Engineer: The target is bacterial large ribosomal subunit protein uL18, with the sequence: MKNSTRQNRTRFKLKKVTDRKRLSIFKSNNHIYAQIINDEKGVTLASASSLEKSIRTENKTKKELAERIGKEIAKRSIENGIKEVAFDKGKYKYHGIIKILAEAARAGGLNF

The starting minibinder is: SPLFDTEDLKEFISDMLINFARNAIRATRGDKEKSQRYQDVLDALEAGGLSLEEIIRLINRIKEIAGVPSEMYDEFIEVLRQQ

Predicted structure:
Amino acid sequence: MKNSTRQNRTRFKLKKVTDRKRLSIFKSNNHIYAQIINDEKGVTLASASSLEKSIRTENKTKKELAERIGKEIAKRSIENGIKEVAFDKGKYKYHGIIKILAEAARAGGLNF
Amino acid sequence: SPLFDTEDLKEFISDMLINFARNAIRATRGDKEKSQRYQDVLDALEAGGLSLEEIIRLINRIKEIAGVPSEMYDEFIEVLRQQ
């Protein structure tokens, strides 16, 4: 256990420093935001959020917003030539809204 | 009338800016002056208690440091001003 857990954490850290662009997710009580980040340059390459009029007017629930944003960030990322990303859920657990967004992004063509 | 709950919007945008600033500090490690300018933004955000105007000023500071136009940040500013 101790040696394999330490090795797994090291391998996980090495995977996280890959040269992939990063899909970053943020949420609050009423809002969801996703972005594709170039960590090397410190810039956002694509974004999608519930602050956008078309997204918030077409989707009434947070679940619907998450699905729409996942599809949209995938579309915008691919339009920028980026299909392979590292998923960064930050402090959130992989369930509920975060999972819905991630699965929609995968269905939209993002690989992670 | 406000488009969003103001305190929820401030928290939402501040959290996004904090995450961006942390990543930008990491990305600019080789440029001490640029990295410090992002650190100053992060310090202000993490101190909390910011007005809408203060958040707008920090967004504009980020745009200056990054040196590129950003429709995303312009949209953030417009939404904040409607509150």

Analyst: All structures and binding outcomes here come from computation rather than measurement.

Engineer: Binder D8, in helix 1, hydrogen-bonds to target loop residues S28 and N30. Does D8Q bring stronger predicted binding than the start?

Analyst: No, predicted binding weakens, and the variant has no reliable placement. Losing the charge or lengthening the side chain may disturb those bonds. The start remains the working design.

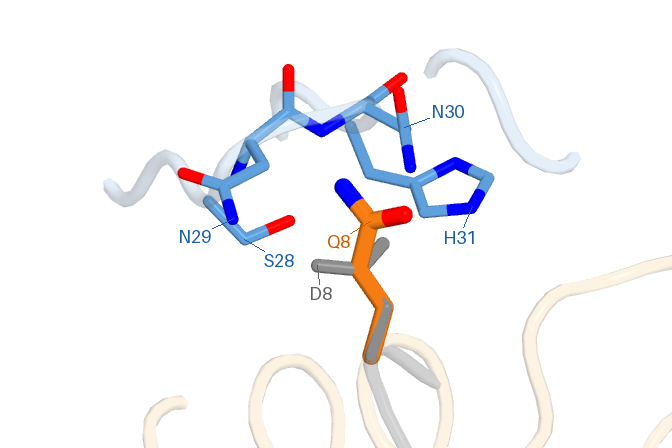
D8Q overlaid on the earlier pose near target S28 to H31, with the old side chain gray, the new orange and target residues blue. These views use one predicted model apiece and draw its polar contacts as dashes; the discussion ignores those that don't recur across predictions.

Engineer: Binder M16, in helix 1, rests on target F26 and Y33, while binder loop residue S70 has no steady partner. Is predicted binding diminished in M16I/S70D?

Analyst: No, it is predicted to be greatly enhanced, and this becomes the working design. I16 keeps both aromatic partners, while D70 hydrogen-bonds to target strand residues Y33 and S47 and touches T44. The carboxylate may anchor the binder's loop, though either replacement could be responsible.

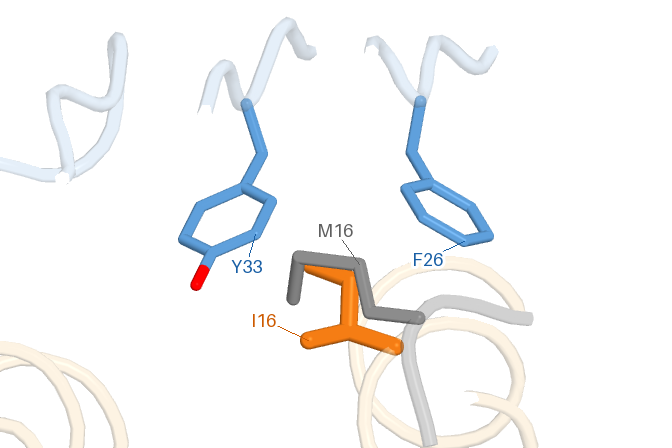
M16I beside target F26 and Y33.

Engineer: Binder D8 now also bonds to the backbone of target N29 and N30, and binder D15, on the same helix, touches target F26. With D8E/D15A, would the modelled complex be more or less stable?

Analyst: Much less stable in the prediction. No dependable arrangement emerges, so contacts cannot tell us which replacement does the harm.

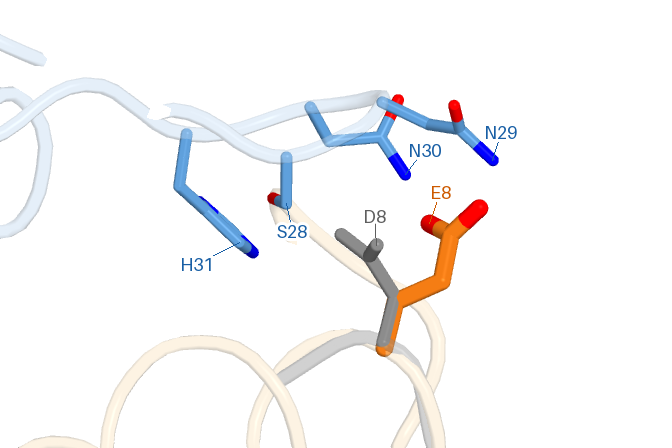
D8E overlaid on the earlier pose near target S28 to H31.

Engineer: Binder loop residue L3 grazes target R56, and binder I16 lies against target F26 and Y33. Which way does predicted binding move with L3K/I16K?

Analyst: Sharply downward, with the binder modelled in a different position. K3 finds no steady partner, and K16 hydrogen-bonds to target S47 instead of covering the rings. A charge probably suits that aromatic patch poorly, but its effect isn't isolated.

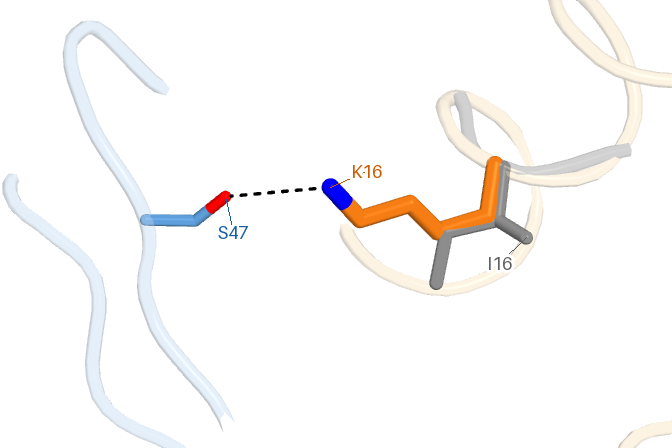
I16K near target S47, with the old binder overlaid on the new pose.

Engineer: Binder D8 holds the target's S28 loop, and binder F12, in helix 1, nestles among target F26, K27, S28, H31, I32, Y33 and L51. Does D8S/F12L strengthen predicted binding?

Analyst: No, predicted binding weakens greatly, and the placement is uncertain. Serine may be too short for the loop bonds, and leucine may fill the ring's space poorly.

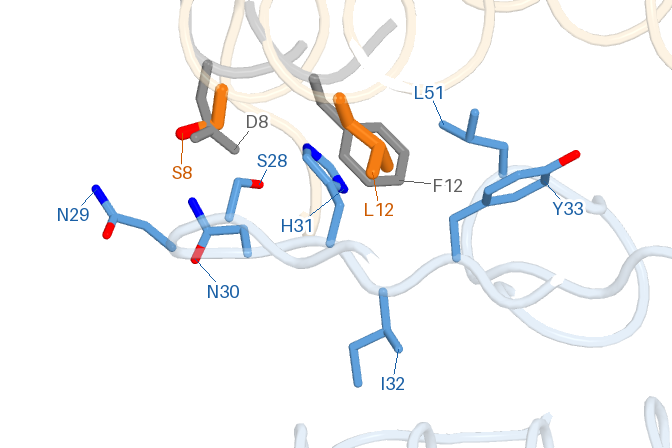
D8S/F12L with target S28 to Y33 and L51.

Engineer: Binder F20, in helix 1, only brushes target G42. Is modelled binding diminished with F20Q?

Analyst: Yes, modelled binding is diminished. Q20 hydrogen-bonds to target Q35 and T44, but binder D70 loses its hold on target Y33, T44 and S47. The new bonds apparently fail to repay that loss.

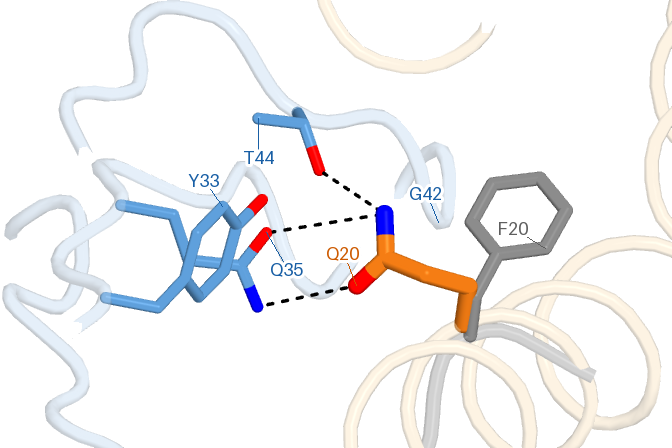
F20Q with target Y33, Q35, G42 and T44.

Engineer: Binder D8 bonds to the S28 loop of the target, and binder I13, in helix 1, touches target L51. Would D8V/I13W make the predicted complex more or less stable?

Analyst: Far less stable, by the prediction, with no trustworthy placement. Valine's side chain cannot hydrogen-bond, and tryptophan may crowd target L51. Either could account for it.

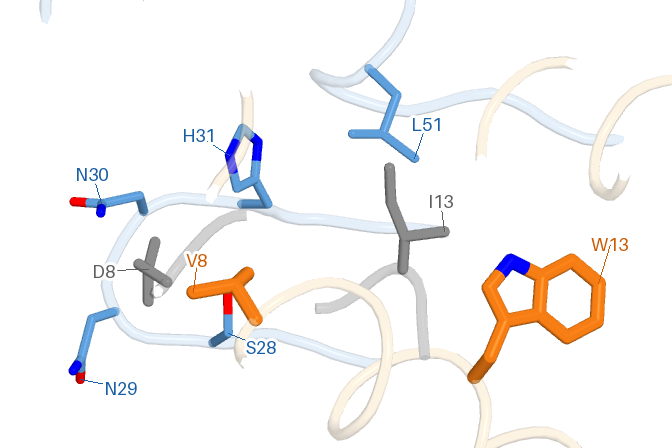
D8V/I13W with target S28 to H31 and L51.

Engineer: Binder F76, in helix 4, sits against target Y33 and L51. In which direction does F76Y shift computed binding?

Analyst: Downward: computed binding deteriorates greatly. Y76 keeps target L51 but loses Y33. Binder D70 also loses its hydrogen bonds, and binder M72 leaves target A48. The added hydroxyl seems to fit badly here, unsettling neighbouring contacts.

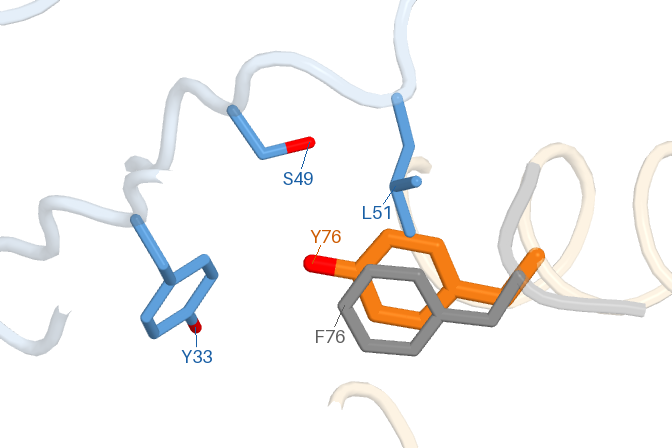
F76Y with target Y33, S49 and L51.

Engineer: Binder loop residue F4 contacts target H31, L51 and R56. Does F4Y bring stronger predicted binding than the working design's?

Analyst: Yes, stronger binding is predicted, and F4Y is carried forward. Y4 keeps target H31 and L51 but leaves R56. Binder E75 now forms a salt bridge with target R56, touches E52 and bonds to the K53 backbone. Since the hydroxyl shows no bond to the target, the benefit may be indirect.

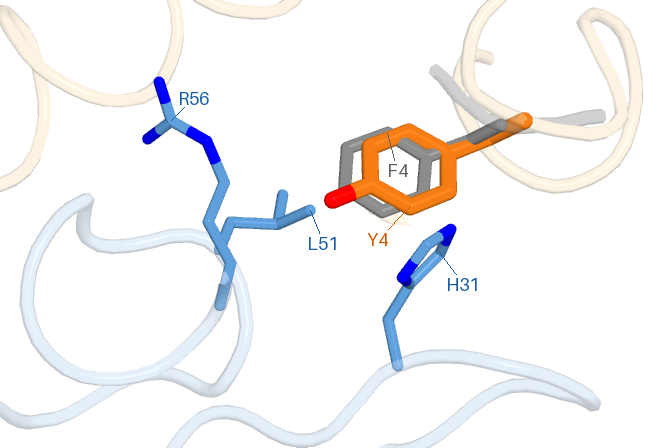
F4Y with target H31, L51 and R56.

Engineer: Binder D8 still bonds to target S28, N29 and N30, while binder N23, in helix 1, skims target R22, I37, D39 and G42. Is predicted binding diminished in D8E/N23V?

Analyst: No, predicted binding is enhanced, and both join the working design. E8 keeps the bonds and lies against target S28 through H31. V23 meets target I37, a plausible hydrophobic match, although binder R26 loses a salt bridge to target D39 and binder D15 leaves target F26. Glutamate's earlier setback may therefore reflect D15A or the different background. Neither replacement earns the credit alone.

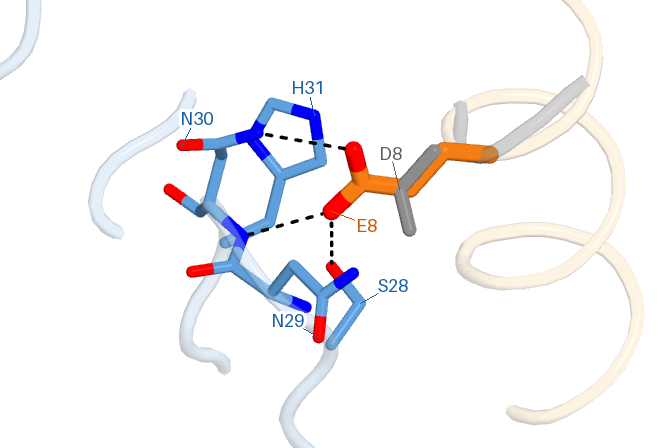
D8E with target S28 to H31.

Engineer: Binder V23 touches target I37, and binder F76 covers target Y33 and L51. With V23L/F76D, would the modelled complex be more or less stable?

Analyst: It is modelled as much less stable. L23 retains target I37, while D76 hydrogen-bonds to target Y33 but abandons L51, as does binder F12. Swapping a ring for a charge beside that leucine is the likelier cause, though not separately shown.

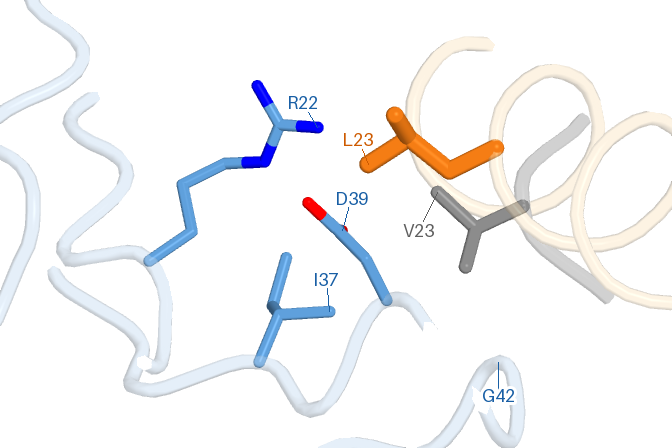
V23L with target R22, I37, D39 and G42.

Engineer: Binder E8 grips the target's S28 loop, and binder F12 fills the adjacent site. Where does E8R/F12G take predicted binding?

Analyst: Steeply downward, with no reliable complex predicted. Arginine cannot accept hydrogen bonds as a carboxylate does, while glycine removes the ring and may loosen the helix.

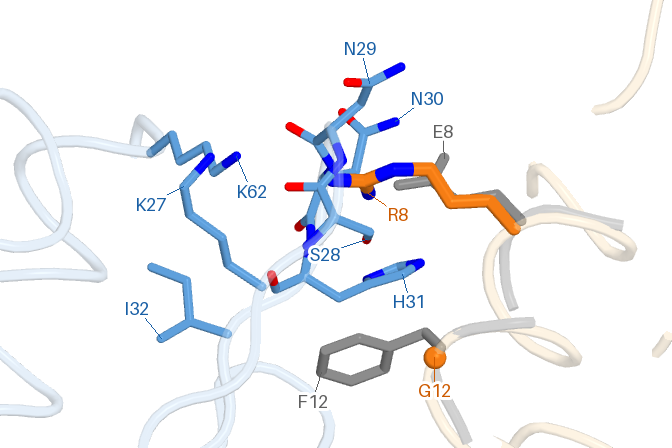
E8R/F12G overlaid on the earlier pose near target K27 to I32 and K62.

Engineer: Binder F12 spans target F26, Y33 and L51. Does F12N alone give stronger predicted binding?

Analyst: No, predicted binding weakens greatly, and the binder's position is unresolved. This isolates position 12, suggesting that a small polar amide cannot replace the ring's broad nonpolar surface.

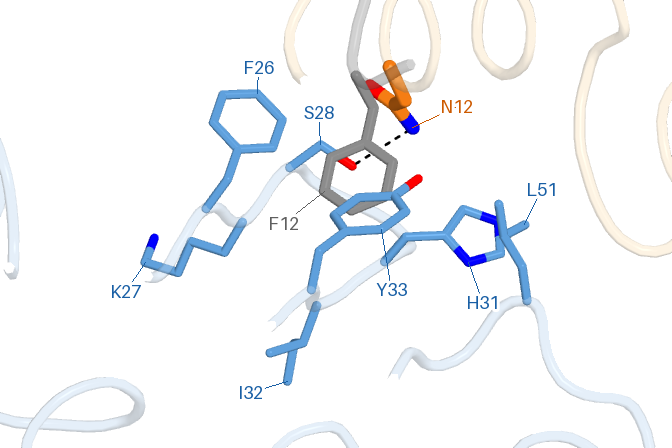
F12N with target F26, H31, Y33 and L51.

Engineer: Binder L9, in helix 1, touches target L51, and binder D70 bonds to target Y33 and S47. Is computed binding diminished in L9V/D70E?

Analyst: Yes, computed binding is greatly diminished. V9 merely grazes target H31, E70 has no steady partner, and binder E75 loses its bonds to target K53 and R56. Both replacements preserve chemical character, so length or shape probably matters at one or both sites.

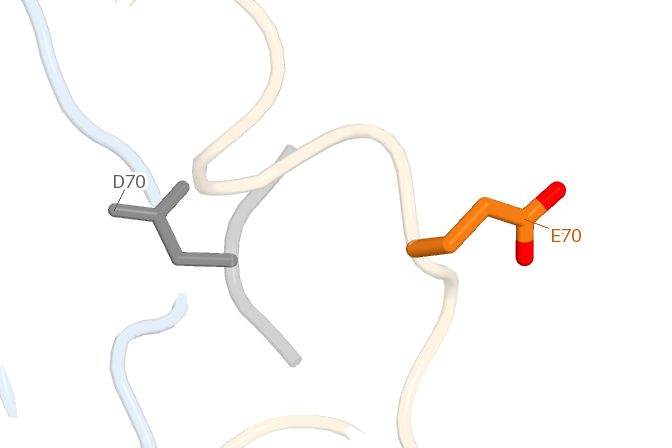
D70E, with the old binder overlaid on the new pose.

Engineer: Binder Y4 and F12 share target H31 and L51, with F12 also reaching target F26 and Y33. Would Y4N/F12M leave the predicted complex more or less stable?

Analyst: Much less stable, according to the prediction. N4 makes no lasting contact, M12 keeps only target H31, and binder L9 shifts from target L51 to H31. Removing both rings likely strips away too much packing.

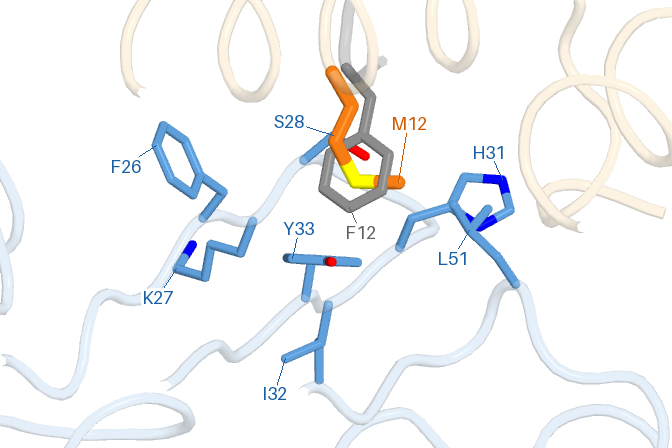
F12M with target F26, H31, Y33 and L51.

Engineer: Binder F12 occupies the site by target F26 and Y33, and binder V79, in helix 4, leans on target R56. Which way does predicted binding go with F12P/V79I?

Analyst: Downward: predicted binding deteriorates greatly, leaving no dependable placement. Proline removes the ring and may distort helix 1. The effect of V79I cannot be separated out.

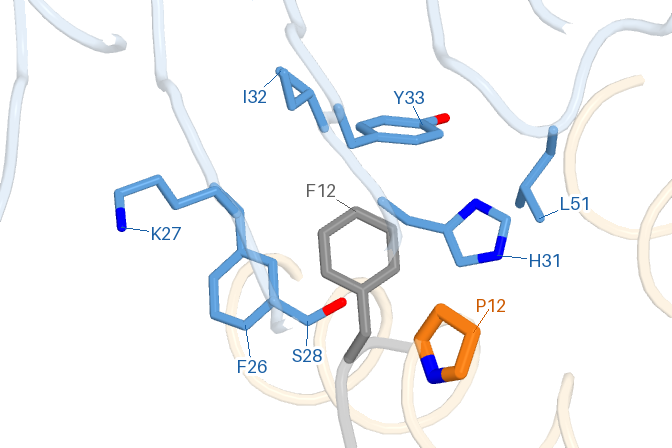
F12P with target F26, H31, Y33 and L51.

Engineer: Which design ranks best overall?

Analyst: The one carrying F4Y/D8E/M16I/N23V/S70D, predicted to bind far better than the start: SPLYDTEELKEFISDILINFARVAIRATRGDKEKSQRYQDVLDALEAGGLSLEEIIRLINRIKEIAGVPDEMYDEFIEVLRQQ

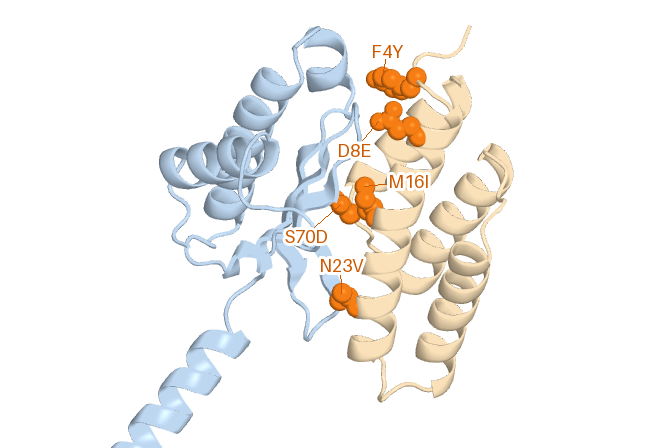
The whole final complex, target pale blue and binder pale orange, with side chains that differ from the start as orange spheres.

Engineer: What does this target want from a binder?

Analyst: The predictions favor a nonpolar face over target F26, Y33 and L51. Single replacements support phenylalanine at binder positions 12 and 76, with L9, I13 and I16 packing alongside. Tyrosine is preferred at binder position 4, perhaps because it lets binder E75 pair with target R56.

Around that face, they favor well-placed carboxylates: glutamate or aspartate at binder position 8 for the target's S28 to N30 loop, and aspartate at 70 for target Y33 and S47. Valine at binder position 23 adds contact with target I37. The evidence for 16, 23 and 70 comes from paired replacements, so it is less certain.

They disfavor removing the ring at binder position 12, adding a hydroxyl at 76, giving up the acid at 8, and probably putting charges at 16 or 76. They also argue against new hydrogen bonds, such as those of binder Q20, that come at the expense of existing ones.